Q: The target is a DUF433 domain-containing protein from a Chloroflexota bacterium.

Target sequence: MAISRAEEQRRMKRHPGIVFRDGATGRRPALADGPQVWVLAELFRSEPLGSEHAIERAAQNVATFMELTHDQLRAAIRYYLEYPDEVDDWIRRNDEEADRAKAEWLRKQQLLHS

Starting nanobody, numbered sequentially: QVQLVESVGGLVQPGDSLRLSCAASGPIFRFLSMAWFRQVPGKEREFVSHINLNGNTNYADSVEGRFTISRDSAKRTVYLQMNTLAPEDTAAYYCAAAEGPHEAYVPEEFFDSWGQGTLVTVSS

The predicted pose of the binder on its target:
């Protein structure tokens, strides 16, 4: 999921409060003073987001749990709504890699005890 | 960019207790899953314990019941309380952090930030 640095700059201008950060498994969009967008998107995926009232309700639900401001949460939601396939792909790939790594860890545990 | 600093370890006797702490710098502490790993020289680093941002914990079989991981968000610190220490617990202990509400087990490859390590020696 590599996008160019020029595209990163365009996205950051369009989405104030979003930055791109290096992570162990790749470079990802994140709140400047908060978590990566995919982390928050996972919490919002089951929420209706089709109106400003729906977005505000979703932000309220998450704000209490995550200790984030409403502006931060709206920024993450708006980024997600513009790039949903990309963000959903990060969620999916993270889950798949975690499942694979867990299976390998369990296999190693069995071998160490055999 | 999270910086992690472990407390000083120590030399202890079998049966003793020791508490390690890991201080995290930066504003994103409450969004981190935190873990302890350990490494005996010449061996692969092994998982010890994990606490996700929801407070769920996991332990390696070899330490479950003896070690307890906890976190204090106000102090931006994660702790490993190690009770009933045995010589086989001798290792360098590393604190690690990853962003996100990860599942109960988080593989080593997903941790973005690592402490410098601190040596715990349990005399034989």
């Amino acid at each position: 999921m590599a996008i160019s640095r020029a595209e990163e700059q365009r996205r950051m201008k369009r989405h104030p409060g979003i930055v791109f950060r290096d992570g162990a498994t790749g470079r990802r969009p994140a709140l400047a003073d908060g978590p990566q967008v995919w982390v928050l998107a996972e919490l919002f995926r089951s929420e209706p987001l089709g109106s400003e009232h729906a977005i505000e309700r979703a932000a309220q639900n998450v704000a209490t749990f995550m200790e984030l401001t409403h502006d931060q949460l709206r920024a993450a939601i708006r980024y997600y709504l513009e790039y949903p396939d990309e963000v959903d792909d990060w969620i999916r790939r993270n889950d798949e890699e975690a499942d694979r790594a867990k299976a390998e860890w369990l296999r190693k545990q069995q071998l160490l005890h055999s | 960019q999270v910086q992690l600093v472990e407390s000083v370890g120590g030399l202890v006797q079998p049966g003793d207790s020791l508490r390690l702490s890991c201080a995290a710098s930066g504003p994103i502490f409450r969004f981190l899953s935190m873990a302890w790993f350990r490494q005996v020289p010449g061996k692969e680093r092994e998982f010890v314990s994990h606490i996700n941002l929801n407070g769920n914990t996991n332990y390696a079989d070899s330490v479950e019941g003896r070690f307890t991981i906890s976190r204090d968000s106000a102090k931006r610190t994660v702790y490993l309380q190690m009770n009933t220490l045995a010589p086989e617990d001798t290792a360098a202990y590393y604190c690690a952090a990853a962003e996100g509400p990860h599942e109960a087990y988080v593989p080593e490859e997903f941790f973005d930030s690592w402490g410098q390590g601190t040596l715990v020696t349990v005399s034989s």

A: All structures and changes in binding here are computed, not measured.

Q: Does A104S, in CDR3, make a better or a worse binder? The starting design has no reliable pose, so Ala104 has no assignable contacts.

A: A better one, by prediction, and it becomes the best design so far. Ser104 grazes the target's Lys102, perhaps offering the lysine a polar partner.

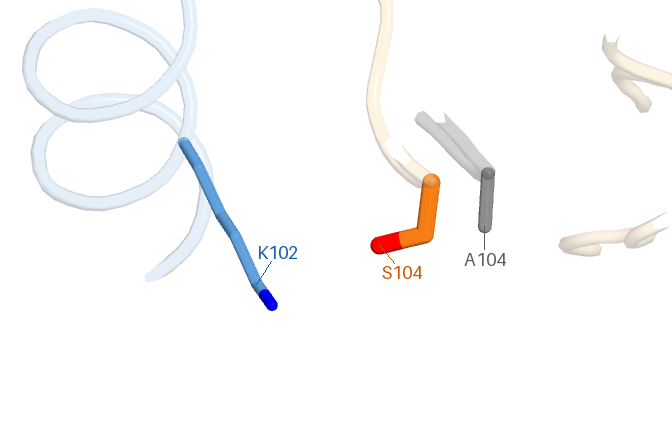
A104S beside the target's Lys102, with the old side chain gray, the new one orange and target residues blue. Here and below, any dashes link polar atoms that lie close in one sampled model; the text goes by what most predictions agree on, which may be fewer bonds.

Q: Phe111 in CDR3 brushes the target's Ala24. Is F111Y beneficial?

A: It is predicted to be inconsequential and is not kept. Tyrosine makes the same faint contact, so its hydroxyl seems to add little, although the binder's Arg30 now meets the target's Glu67.

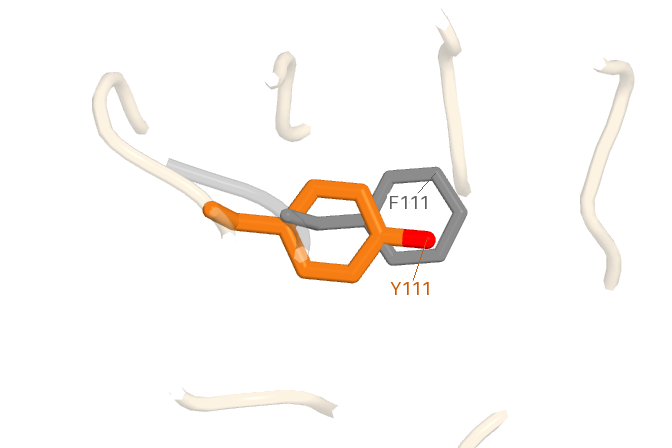
F111Y, with no target residue near enough to draw.

Q: His102 in CDR3 lightly touches the target's Val39 and Glu42. Would H102N tighten or loosen the grip?

A: Loosen it, in the model. No dependable pose remains, which such faint contacts hardly explain.

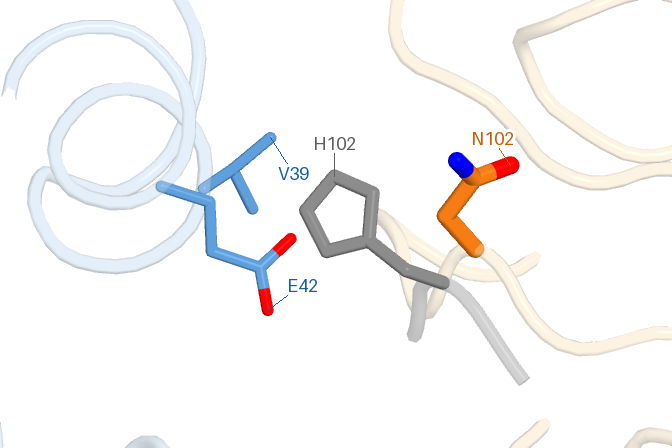
H102N with the target's Val39 and Glu42.

Q: Pro107 in CDR3 rests on the target's Ala98 and Ala101. Is the binder better or worse with P107G?

A: Better, as computed, and this is now the best design so far. Glycine makes no lasting contact, and the binder's Tyr105 leaves the target's Lys102. However, the binder's His102 now lies against the target's Asp95 and Ala98 and hydrogen-bonds to Asp99. Removing the rigid proline probably lets the loop settle differently.

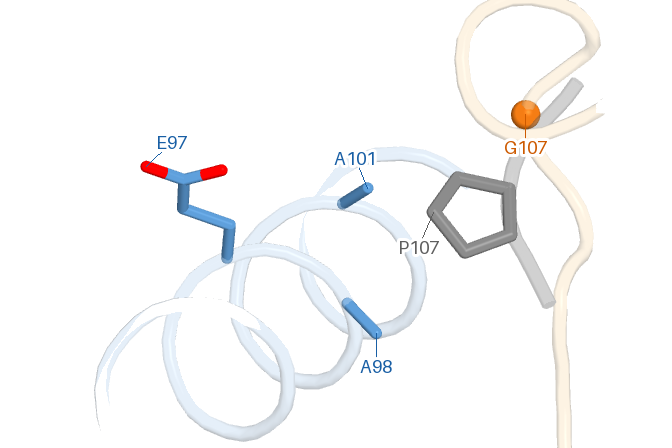
P107G with the target's Glu97, Ala98 and Ala101.

Q: Glu99 in CDR3 forms a salt bridge with the target's Arg21 and lies against Gln36, hydrogen-bonding to its backbone. Phe111 still skims the target's Ala24. Does E99Y with F111Y help?

A: No, the pair is predicted to be very detrimental, leaving no trustworthy pose. F111Y was neutral earlier, so the lost charge pair is the likelier cause.

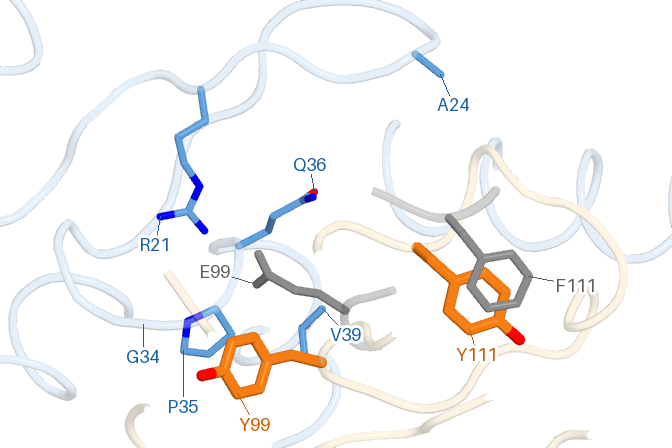
E99Y and F111Y with target residues including Arg21, Ala24 and Gln36.

Q: Asn58 in CDR2 just reaches the target's Lys102. Would N58R tighten or loosen the hold?

A: It is expected to loosen it. Arginine brings a positive charge near that lysine, and the two probably repel. The binder's Ser104 gains contact with the target's Ala98, but His102 in CDR3 loses its hold on that helix.

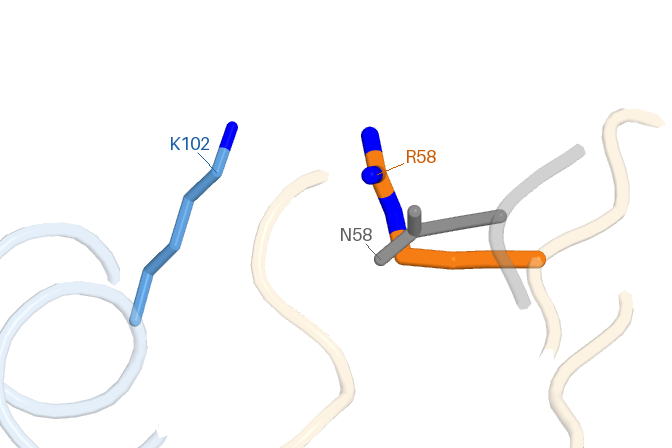
N58R with the target's Lys102.

Q: Tyr105 in CDR3 hydrogen-bonds to the target's Asn94 and leans on Ala98. Does Y105S make a better or a worse binder?

A: A far worse one, by prediction, with no settled pose. Serine keeps a hydroxyl but presumably lacks the reach and surface of the ring.

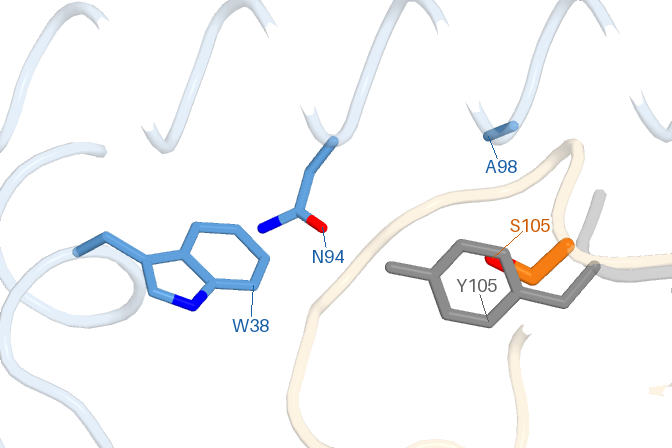
Y105S with the target's Trp38, Asn94 and Ala98.

Q: Is Y105D beneficial, replacing that same tyrosine at the target's Asn94 and Ala98?

A: No, the modelled binding is much poorer, again without a reliable pose. Aspartate is also short, and its charge may sit badly beside an acidic stretch of helix.

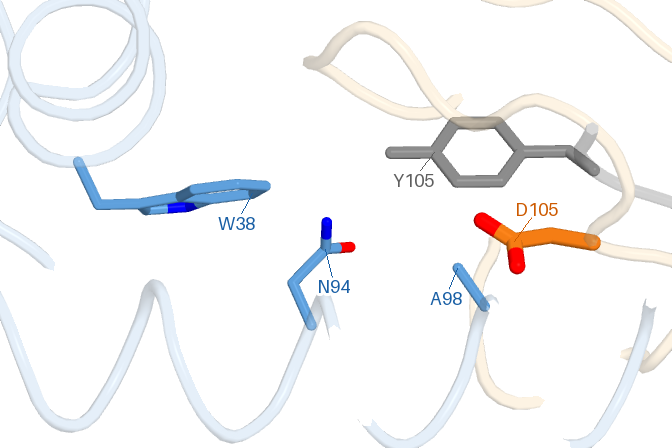
Y105D with the target's Trp38, Asn94 and Ala98.

Q: Glu109 in CDR3 grazes the target's Ala24, Thr25 and Ala101. What does E109Y do to the grip?

A: It loosens the predicted grip. Tyrosine only brushes the target's Ala24, Glu97 and Ala101, and these contacts offer no clear explanation.

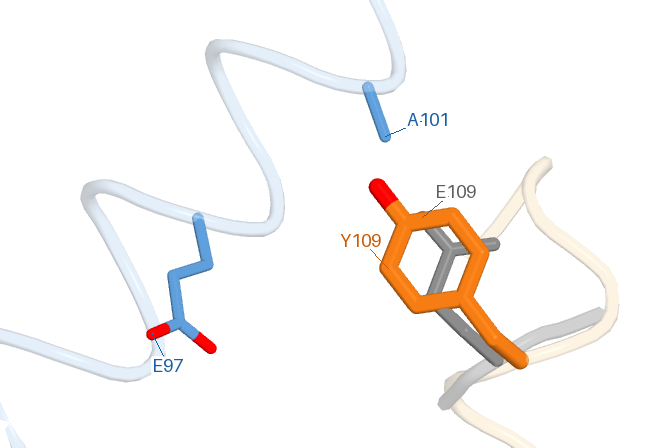
E109Y with the target's Glu97 and Ala101.

Q: Pro101 in CDR3 sits against the target's Trp38, and Tyr105 holds the target's Asn94 and Ala98. Is the binder better or worse with P101Y and Y105S together?

A: Worse, as computed, though less so than with Y105S alone. Neither new residue keeps a steady contact. The binder's Arg30 gains a salt bridge to the target's Glu67, and the binder's His102 switches its hydrogen bond from the target's Asp99 to Asn94, which may partly compensate.

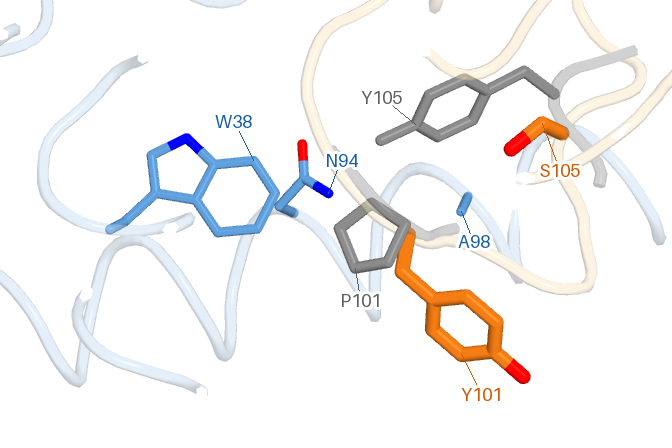
P101Y and Y105S with the target's Trp38, Asn94 and Ala98.

Q: The binder's Asn54 in CDR2 and Ala98 in CDR3 make no lasting target contact. Is N54Y with A98G beneficial?

A: Yes, by prediction, and this mutant becomes the best design so far. Tyr54 settles onto the target's Leu43 and Phe65, while the binder's Gly98 makes no steady contact. The binder's Arg30 gains a hydrogen bond to the backbone of the target's Met66, and the binder's Phe31 and Pro101 meet the target's Gly34 and Val39, respectively. Covering a hydrophobic patch plausibly helps, but the two mutations cannot be credited separately.

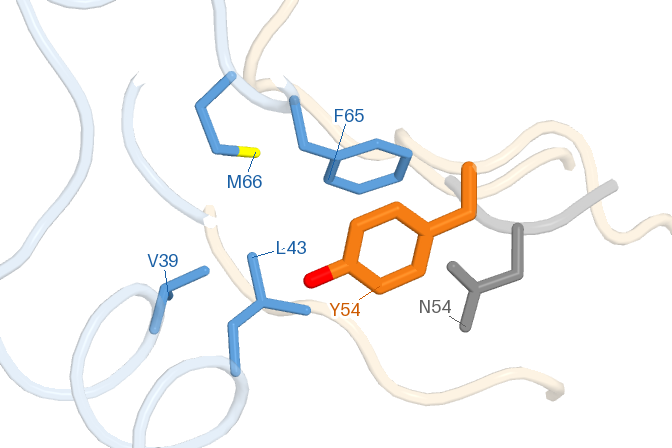
N54Y with the target's Val39, Leu43, Phe65 and Met66.

Q: The binder's Tyr105 lies along the target's Asn94 and Ala98, hydrogen-bonded to the former, and Glu109 still makes only glancing contacts. Would Y105F with E109V tighten or loosen the hold?

A: Loosen it greatly, in the model. Val109 meets the target's Glu97, but Phe105 has no stable contact. The binder's Arg30 and His102 lose their hydrogen bonds, and its Ala60 leaves the target's Trp105. The missing tyrosine hydroxyl may matter, though valine could share the blame.

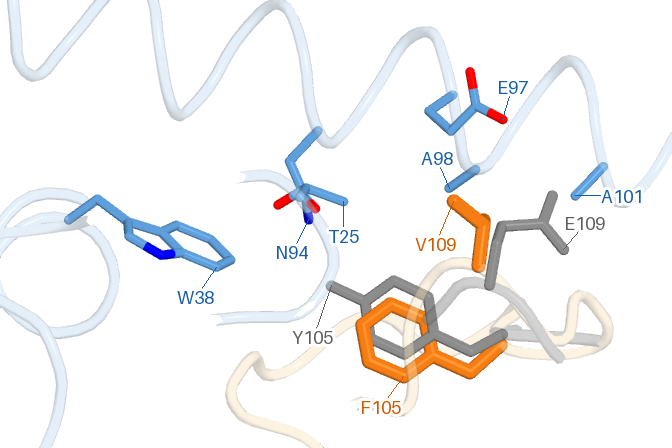
Y105F and E109V with target residues including Asn94, Glu97 and Ala98.

Q: Ile28 in CDR1 rests on the target's Asp33 and Gly34. Asp112 in CDR3 contacts the target's Gly23 and Ala24, hydrogen-bonding to the alanine's backbone. Does I28W with D112T make a better or a worse binder?

A: A much worse one, by prediction. Trp28 additionally reaches the target's Pro35, while Thr112 touches Ala24 without the hydrogen bond. The binder's Arg30 loses its bond to the target's Met66 and meets Phe65, and the binder's Phe31 and Tyr54 each lose a contact. Either the added bulk or the missing aspartate could be responsible.

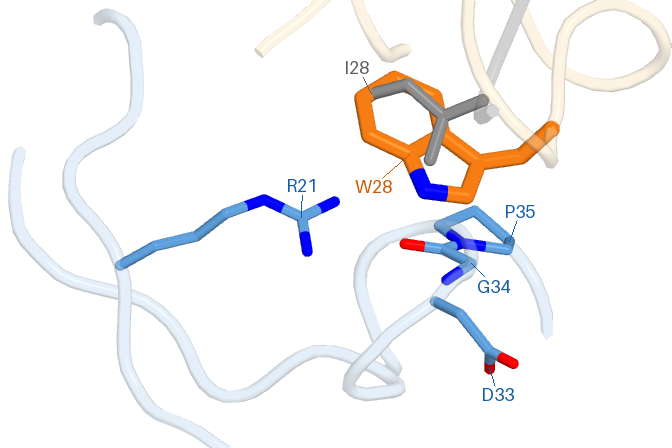
I28W with the target's Arg21, Asp33, Gly34 and Pro35.

Q: The binder's His102 now lies on the target's Ala98 and hydrogen-bonds to Asp99. Is H102N beneficial in this setting?

A: No, it is computed to be detrimental. Asparagine merely skims the target's Asn94, Asp95 and Ala98, and the binder's Ala60 loses the target's Trp105. It seems too short to replace the histidine's bond.

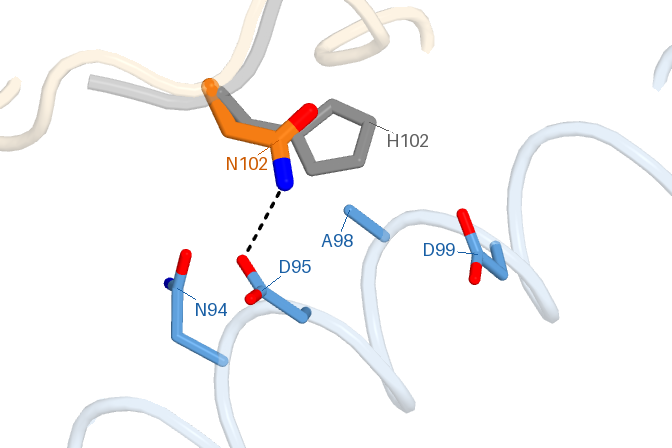
H102N with the target's Asn94, Asp95, Ala98 and Asp99.

Q: Would H102Y, at that same contact with the target's Ala98 and Asp99, tighten or loosen the grip?

A: It is expected to loosen it sharply. Tyrosine only grazes the target's Asn94, from which the binder's Tyr105 comes away, and the binder's Ala60 again loses its contact. Histidine's particular size and hydrogen bonding apparently suit this site.

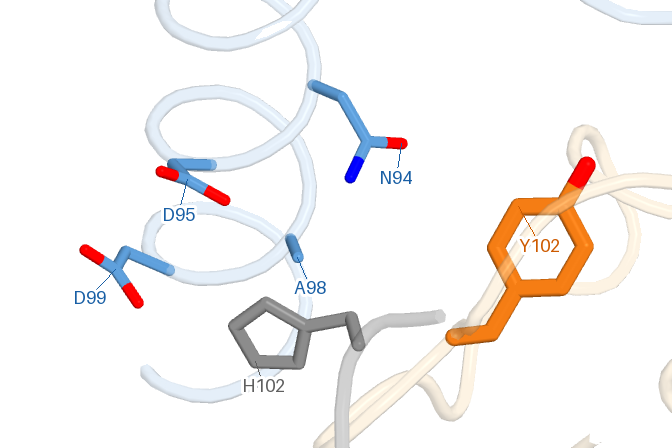
H102Y with the target's Asn94, Asp95, Ala98 and Asp99.

Q: Is the binder better or worse if Y105M replaces its tyrosine at the target's Asn94 and Ala98?

A: Worse, in the model. Methionine finds no steady contact. Like the other replacements, it lacks a hydroxyl held out on a ring, which is probably what this site needs.

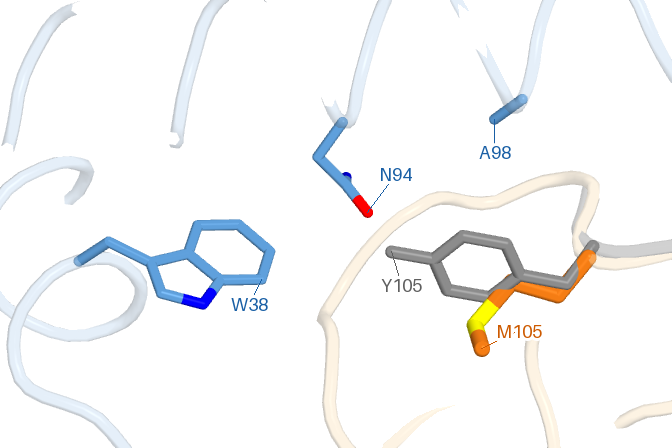
Y105M with the target's Trp38, Asn94 and Ala98.

Q: Tyr59 in CDR2 brushes the target's Trp105, and Phe110 in CDR3 covers the target's Glu97, Ala98 and Ala101. Does Y59F with F110M help?

A: No, predicted binding falls steeply. Phe59 keeps the light touch, while Met110 trades the target's Ala101 for Thr25. The binder's Ala60 and Tyr105 lose packing too. A flat ring may cover the helix's alanines better, though neither mutation is isolated.

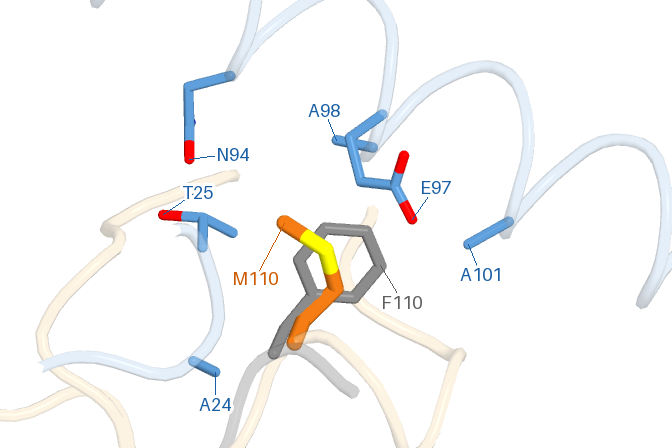
F110M with target residues including Thr25, Glu97, Ala98 and Ala101.

Q: The binder's Glu99 pairs with the target's Arg21 and hydrogen-bonds to Gln36. Would E99L tighten or loosen the hold?

A: Loosen it greatly, by prediction, leaving no credible pose. Leucine can make neither interaction, which suggests that the glutamate is an anchor.

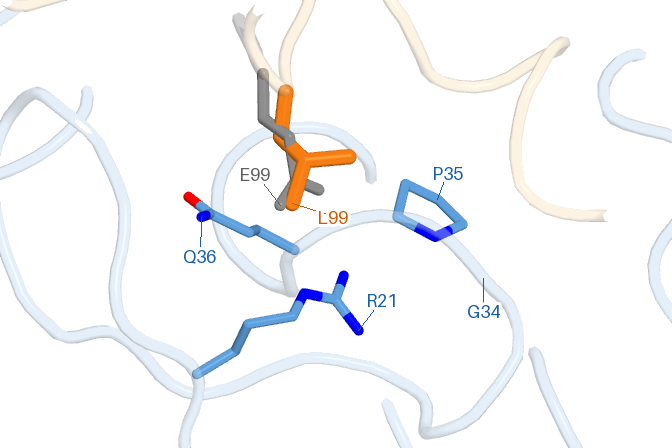
E99L laid onto the earlier design's pose, with the target's Arg21, Gly34, Pro35 and Gln36.

Q: The binder's Ser104 now hydrogen-bonds to the target's Lys102, and Tyr59 brushes the target's Trp105. Does Y59F with S104H make a better or a worse binder?

A: A worse one, as computed. Phe59 keeps its faint contact, and His104 lies against the lysine without bonding to it. The binder's Arg30, Ala60 and His102 each lose an interaction. The lost serine bond is a plausible cause, but Y59F may contribute.

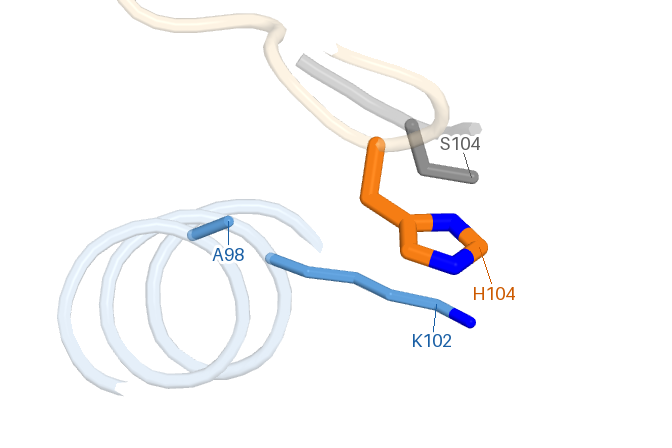
S104H with the target's Ala98 and Lys102.

Q: Which design is best overall?

A: The one carrying A104S, P107G, N54Y and A98G. It is predicted to bind far better than the starting nanobody, with a well-defined interface.

Final sequence: QVQLVESVGGLVQPGDSLRLSCAASGPIFRFLSMAWFRQVPGKEREFVSHINLYGNTNYADSVEGRFTISRDSAKRTVYLQMNTLAPEDTAAYYCAAGEGPHESYVGEEFFDSWGQGTLVTVSS

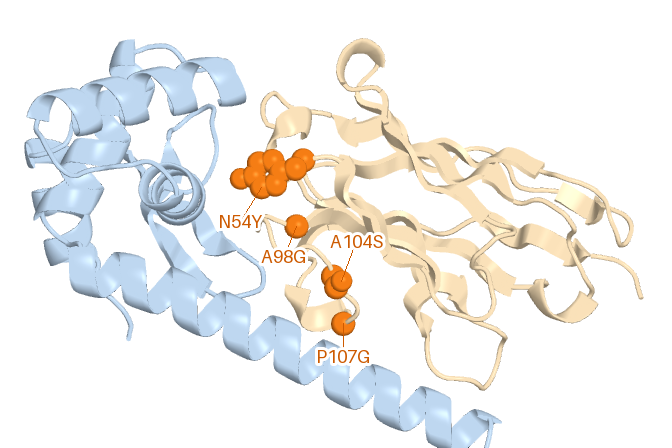
The final complex, with the target pale blue, the binder pale orange and side chains that differ from the start as orange spheres.

Q: What does this target want from a binder?

A: The predictions favor a CDR3 with well-placed polar groups: glutamate at 99 for the target's Arg21 and Gln36, histidine at 102 for its Asp99, and tyrosine at 105 for its Asn94. Serine at 104 suits the target's Lys102, and glycine is preferred to proline at 107.

With less certainty, since the evidence comes from paired mutations, they favor tyrosine at 54 over the target's Leu43 and Phe65, glycine at 98, proline at 101, phenylalanine at 110, isoleucine at 28 and aspartate at 112. The modelled interface also includes the binder's Arg30 and Phe31 around the target's Met66, its Phe47, Ala60 and Val106 on the target's Trp105, and its Glu44 paired with the target's Lys108.

They argue against a positive charge at 58 near the target's Lys102, tyrosine at 109, and exchanging the polar anchors for side chains that cannot make the same bonds.